# Mutating a minibinder against a DUF86 domain-containing protein

The target is a DUF86 domain-containing protein from Thermoleophilia.

Target sequence: MGWRRGGLVDPEAIAARVDRLGALLVELERIRADGEREYQEDVRTRLAAEHALQLAIQICIDIGAHLVGELGLKPPPDYRSVFESLRSAGLDDGLAGDLARSAGLRNVIVHGYLEVDHRMVWQALGRLDDLRTFAAWATSLAS

Starting binder sequence: SQKEKKLEQAVNHMKKEAKKNGVSPDDPILQKIIKEFEKEFKVADEMDIYYVVDKFNSKLEKYIKKVNQ

A model of the two together, with the target as the first chain:
Amino acid sequence: MGWRRGGLVDPEAIAARVDRLGALLVELERIRADGEREYQEDVRTRLAAEHALQLAIQICIDIGAHLVGELGLKPPPDYRSVFESLRSAGLDDGLAGDLARSAGLRNVIVHGYLEVDHRMVWQALGRLDDLRTFAAWATSLAS
Amino acid sequence: SQKEKKLEQAVNHMKKEAKKNGVSPDDPILQKIIKEFEKEFKVADEMDIYYVVDKFNSKLEKYIKKVNQ
Repeated sequence: MGWRRGGLVDPEAIAARVDRLGALLVELERIRADGEREYQEDVRTRLAAEHALQLAIQICIDIGAHLVGELGLKPPPDYRSVFESLRSAGLDDGLAGDLARSAGLRNVIVHGYLEVDHRMVWQALGRLDDLRTFAAWATSLAS
Repeated sequence: SQKEKKLEQAVNHMKKEAKKNGVSPDDPILQKIIKEFEKEFKVADEMDIYYVVDKFNSKLEKYIKKVNQ
């Protein structure tokens, strides 16, 4: 059974966020493509990646929160749970779990609960397709 | 190990945040939050550790707000 709602998902709001995400992903994909050695040796690249990655994940969280509200889903108790809530609207279970892990990483980067290992950020740059897939899914709901 | 070092850093951060906000290191709810955190962190794989850290810092934040209301 697919999610159904009377036509109140604003496609312009989703599209604007997806465009911003796409711009960040282009830069992050370039950093990934330049290779791990250059990443580990260049502090400026690592700082740019950390900042752009946490912004990209934040945009996904914002899109998800917007959809939860527009679809009338039960509000999640925290941002980690946004993607879990979207499972009831058809978000793939595996993708929802991976996005929740990304939200956890984003919050550690932003709040500094512990020092983030730059090897872990590099590994996250290998999983950017999760963010693109989520954006595509969200766009399909808005259409 | 790197995992154990991360655990120590995260627990120390939680204790420091609690102390900064007037929560005793002997507070039984704080000790329960830390004990549950350590248990989940130790079994979490590398991909899950930041999720677990965030989860328990959120629990601590909620508890601190409740105590300071």

Every structure and binding outcome described here is a computed prediction, and none comes from an experiment.

1. Y51F with N57K makes a far poorer predicted binder than the starting design. In the binder's third helix, Y51 originally lies against the target's R80, A100 and R101, and N57 against its Y113. The mutations remove a hydroxyl and add a positive charge. The mutant cannot be placed reliably on the target, leaving the cause unclear.

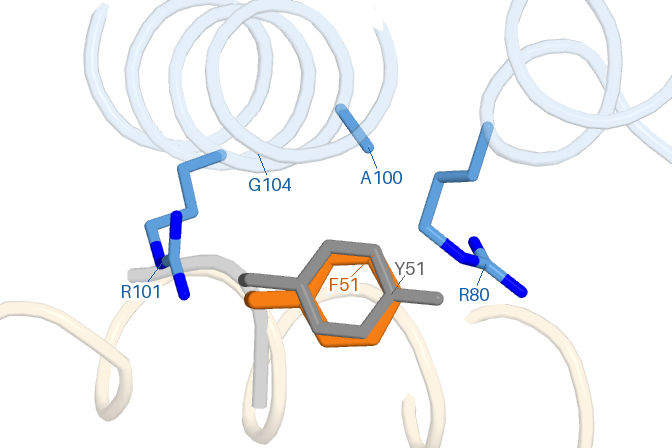
Y51F beside target R80, A100, R101 and G104, with the old side chain gray, the new one orange and target residues blue. The close-ups each come from a single predicted structure, whose polar contacts are dashed; the description keeps to bonds found in a majority of the models.

2. Pairing Y51F with V53M also gives a far poorer predicted binder. V53, in the third helix, nestles among the target's V108, Y113 and L114. The longer methionine may crowd this hydrophobic patch, but the binding position is uncertain and Y51F could share the blame.

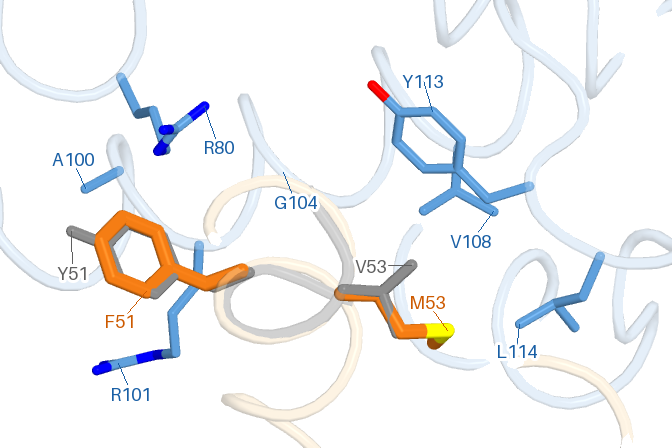
Y51F and V53M with target R80, R101, V108, Y113 and L114.

3. The Q9F, D54Q mutant is a much poorer predicted binder. Q9, in the first helix, only grazes the target's Y113–E115 loop segment. D54, in the third, forms a salt bridge and a backbone hydrogen bond with target R80, hydrogen-bonds to N107, and rests against G104 and Y113. Neutral glutamine cannot make the salt bridge, a plausible cost, although no dependable model of the complex emerges.

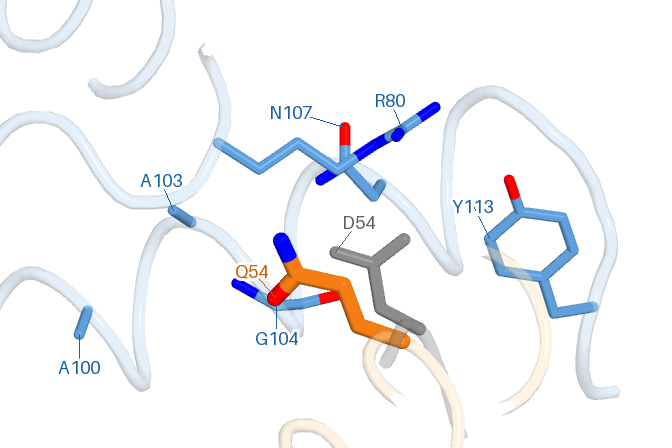
D54Q with target R80, G104, N107 and Y113.

4. E46N together with Y51F yields a poorer predicted binder. In the third helix, E46 leans on the target's M120, which the shorter asparagine hardly reaches. F51 keeps contact with target R80 and A100 but loses R101. All three mutants carrying Y51F do worse, suggesting that the hydroxyl is useful, though the mutation is never tested alone.

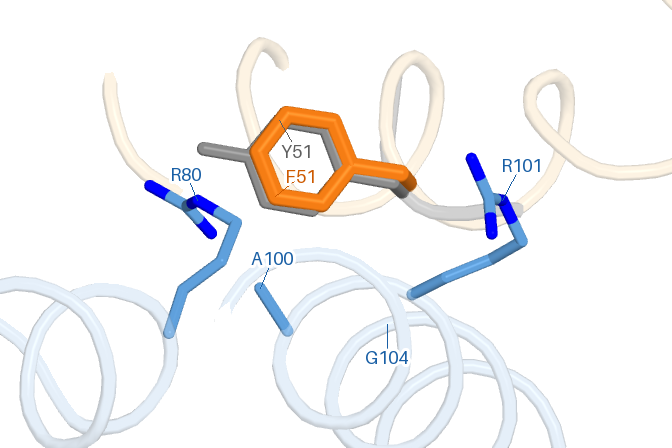
Y51F with target R80, A100, R101 and G104.

5. With K6L and Q9V, both in the first helix, the design is a poorer predicted binder. Leucine trades K6's salt bridge with target D117 for contact with L114, while V9 only brushes L114. Making both positions hydrophobic brings no net benefit, perhaps because this stretch of target loop also presents charged and backbone groups.

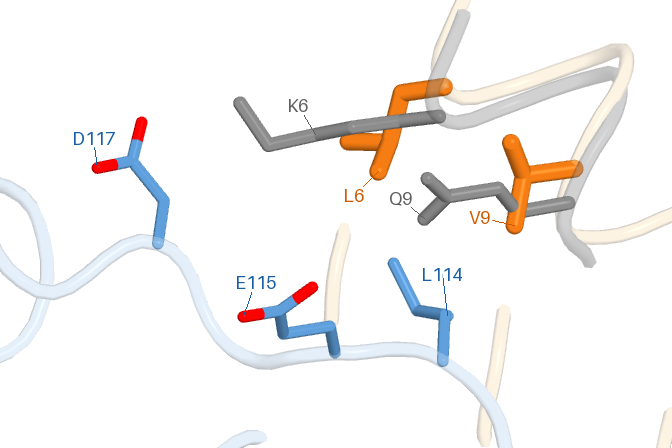
K6L and Q9V with target L114, E115 and D117.

6. A far poorer predicted binder results from D54N and K55E. Both third-helix residues originally touch the target's R80. Asparagine preserves the shape of aspartate without its charge, and placing an acid one position along does not rescue the design. This hints that the location of the charge matters, but the modelled complex is too uncertain to confirm it.

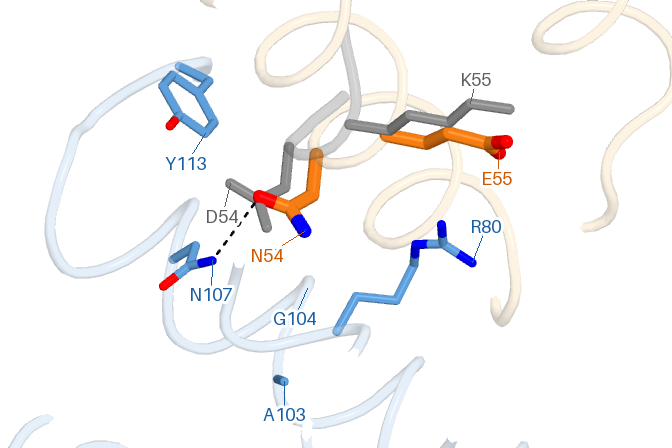
D54N and K55E with target R80, G104, N107 and Y113.

7. E46T plus Y50W produces a much poorer predicted binder. E46 originally meets target M120. Y50, a turn along the third helix, fits among the target's L105, V108, L114 and M120 and hydrogen-bonds to the backbone of D117. Tryptophan is bulkier and lacks the hydroxyl, so it may spoil both fit and bond. No trustworthy placement is found, and the threonine's part is unknown.

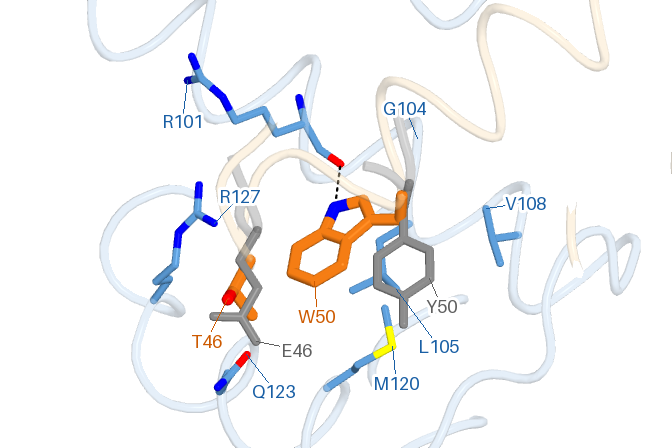
Y50W and E46T with target L105, V108, M120 and Q123.

8. The K6E, D48N mutant is a better predicted binder and becomes the best design so far. E6 gives up the salt bridge with target D117 and touches L114, despite sitting near D117's like charge. In the third helix, D48's salt bridge and close contact with target R101 dwindle to a glancing touch from N48. Binder K55 also leaves target R80.

Meanwhile, binder Q9 gains contact with target L114 and a hydrogen bond to the E115 backbone, and binder Y50 reaches target V116. A closer fit to this loop may outweigh the lost charge pairs, though neither mutation can be credited separately.

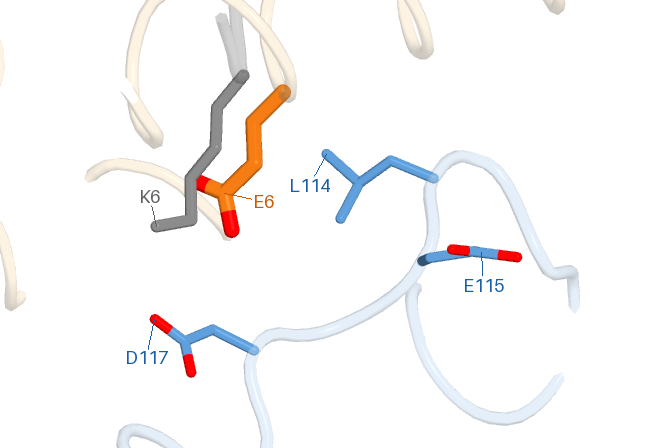
K6E with target L114, E115 and D117.

9. Adding E6H and N48Y makes a far poorer predicted binder than the best design so far. H6 keeps contact with target L114, removes the clash of like charges with D117, and hydrogen-bonds to the E115 backbone. Y48 settles against target R101. These changes look favorable, so the contacts do not explain the outcome.

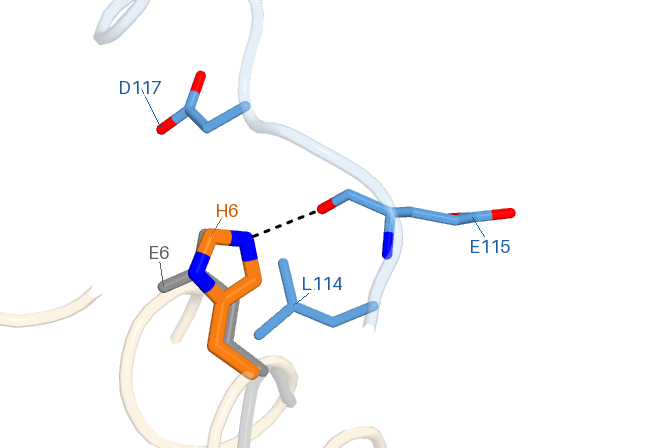
E6H with target L114, E115 and D117.

10. Q9F combined with D54E is a far poorer predicted binder. Phenylalanine has no polar side chain to take over Q9's hydrogen bond to the target's E115 backbone. Glutamate retains D54's charge but is longer, and may fit badly between target R80 and N107. With no reliable arrangement of the two proteins, either explanation remains possible.

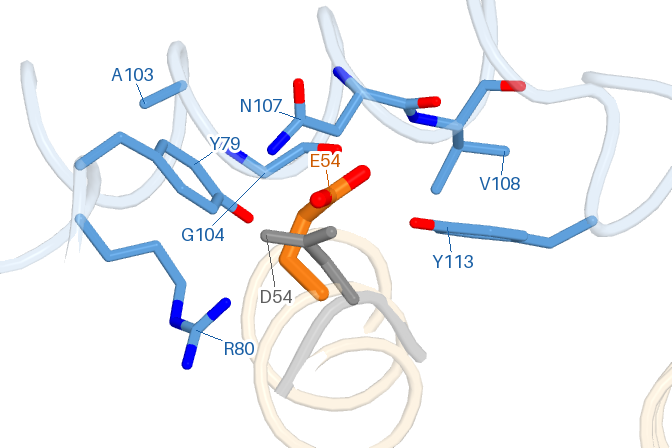
D54E, overlaid on the earlier design's pose, with target R80, G104, N107 and Y113.

11. E46D and V53E give a much poorer predicted binder. The first mutation shortens the acid beside target M120. The second puts a charge where valine meets target V108, Y113 and L114. Burying a carboxylate among hydrophobic groups is usually costly, making V53E the likelier cause, although the mutant's position on the target is unresolved.

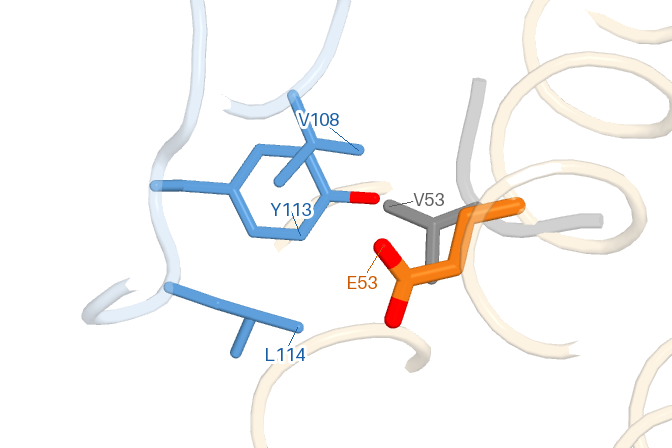
V53E with target V108, Y113 and L114.

12. The design carrying E6D and D54S is a far poorer predicted binder. D6 still touches target L114. S54 keeps the backbone hydrogen bond to target R80 and the hydrogen bond to N107, but loses the salt bridge, the snug packing and a hydrogen bond that D54 makes to Y113 in the best design so far. Binder M47 gains contact with target R101, while binder Y50 loses V116. The remaining hydrogen bonds seem unable to replace aspartate's charge and fit.

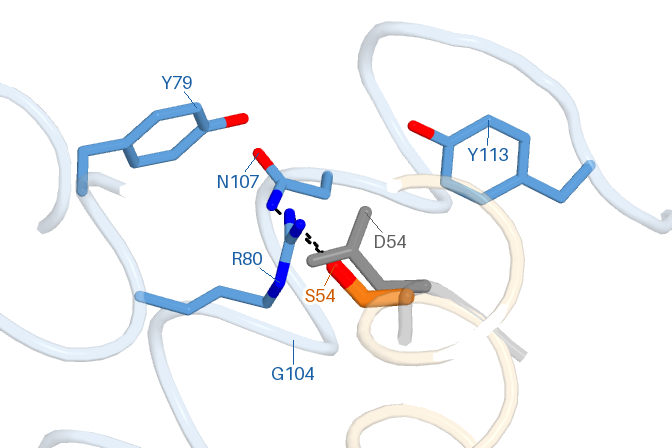
D54S with target R80, G104, N107 and Y113.

13. E46D with N57M gives a better predicted binder, which replaces the best design so far. D46 maintains contact with target M120, and M57 takes asparagine's place against target Y113, where a flexible, nonpolar side chain may suit the aromatic ring. Binder E6 gains a hydrogen bond to the target's D117 backbone, while binder D54 loses its packing against Y113. The gain cannot be assigned to one mutation, but tolerance of E46D here further implicates V53E in mutant 11.

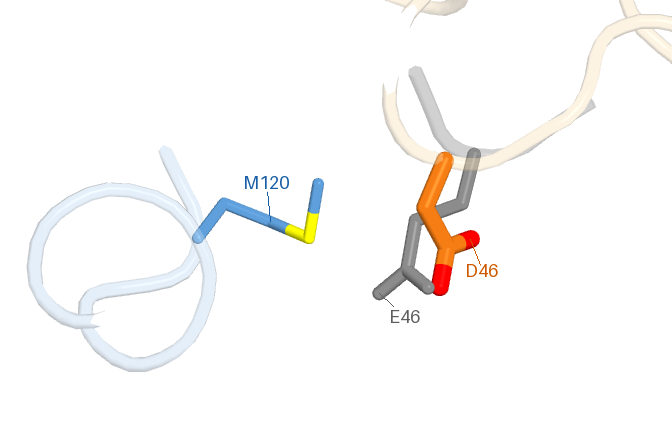
E46D with target M120.

14. Introducing N48L and D54L leaves a far poorer predicted binder. N48 has little contact with target R101 to lose. At position 54, however, leucine can offer neither a salt bridge to target R80 nor a side-chain hydrogen bond to N107. That polar site probably suits it badly, though the complex cannot be modelled with confidence.

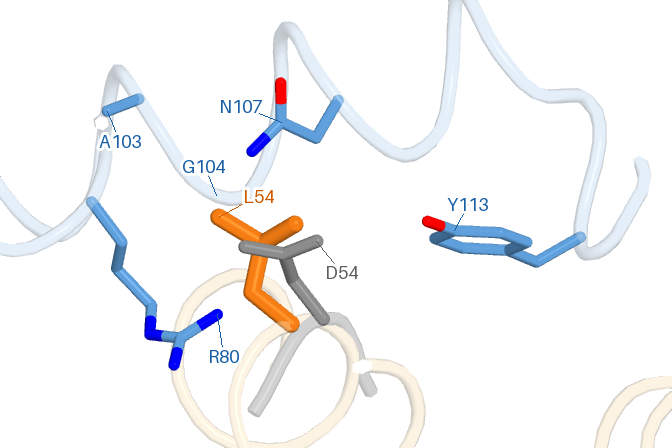
D54L, overlaid on the earlier design's pose, with target R80, G104, N107 and Y113.

15. Q2H and H13W, both in the first helix, make a better predicted binder and are kept in the best design so far. H2 rests against target D117 as glutamine did, and W13 against target Y113 as histidine did. Tryptophan's broader ring may cover the tyrosine more fully, and binder E6 no longer holds its charge close to D117. Either effect could help, but the two mutations are not tested apart.

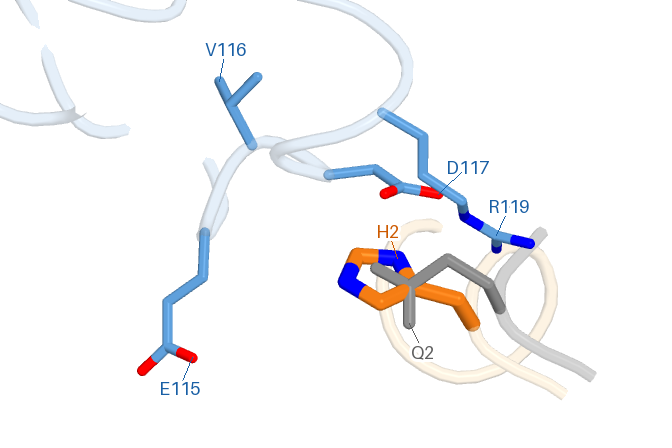
Q2H with target E115, V116, D117 and R119.

16. The V53A, D54S mutant is a much poorer predicted binder. Alanine only skims target V108 and L114 and loses Y113, presumably leaving the hydrophobic patch underfilled. Serine still touches target G104 and hydrogen-bonds to N107, but again lacks the R80 salt bridge. Binder S58 shifts its hydrogen bond from target R80 to D78, and binder K55 returns to R80, evidently without making up the loss.

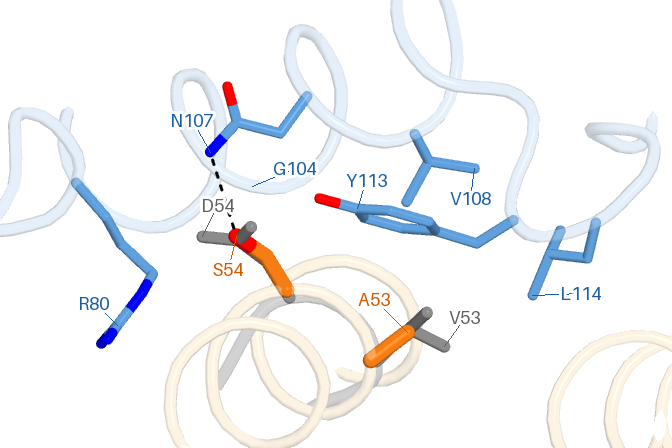
D54S and V53A with target R80, N107, V108, Y113 and L114.

17. Q9M with I49V is a poorer predicted binder. M9 preserves contact with target L114 and E115 but loses the hydrogen bond to the E115 backbone. In the third helix, I49 has no consistent target contact, and V49 only grazes M120. Binder K62 gains a salt bridge with target D78, yet the design still slips, possibly because of the missing hydrogen bond.

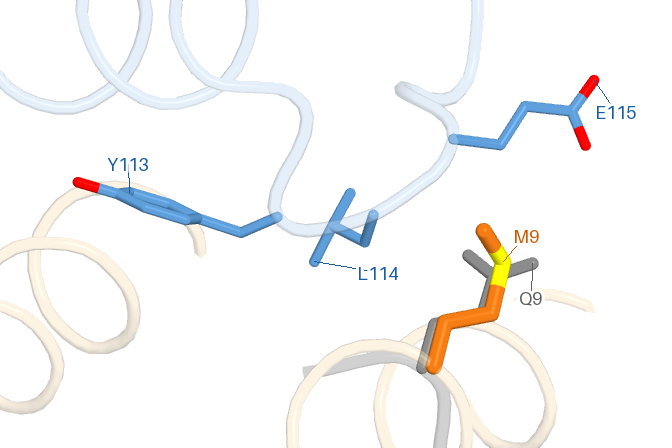
Q9M with target Y113, L114 and E115.

The best design overall is mutant 15, which carries Q2H, K6E, H13W, E46D, D48N and N57M. It is a far better predicted binder than the starting design, and its interface is modelled with confidence.

Final binder sequence: SHKEKELEQAVNWMKKEAKKNGVSPDDPILQKIIKEFEKEFKVADDMNIYYVVDKFMSKLEKYIKKVNQ

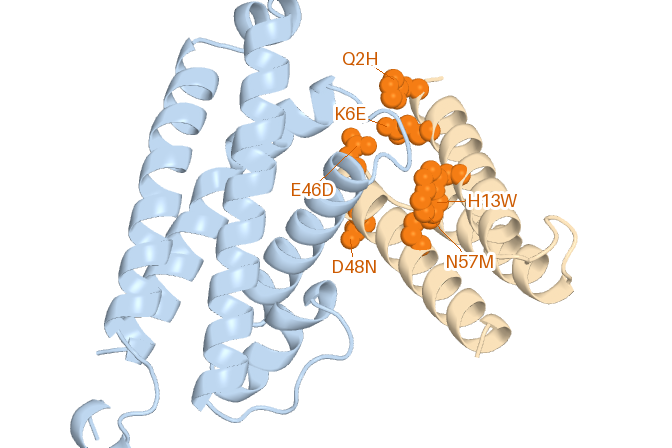
The final complex, with the target pale blue, the binder pale orange and side chains that differ from the start as orange spheres.

The predictions favor a binder that keeps the core of its third helix intact. Y50 supplies a ring for the target's L105, V108, L114, V116 and M120, along with a hydrogen bond to the D117 backbone. Y51 lies against target R80, A100 and R101, and V53 provides a compact hydrophobic group for V108, Y113 and L114. Position 54 appears to need a short acid that reaches target R80 and N107, with binder S58 also bonding to R80. Every mutant that replaces D54 is a far poorer predicted binder, although each carries a second mutation.

Around this core, the predictions favor close contact with the target's Y113–D117 loop. Binder W13 and M57 offer large, mostly nonpolar surfaces to Y113, polar E6 and Q9 hydrogen-bond to the loop's backbone, and H2 rests against D117. A short acid at binder position 46 is enough to meet target M120.

On this evidence from paired mutations, the changes to avoid are replacing either core tyrosine, resizing or charging V53, altering D54, and making position 9 nonpolar. Salt bridges to target D117 and R101 appear dispensable, and an added contact does not by itself make a better predicted binder.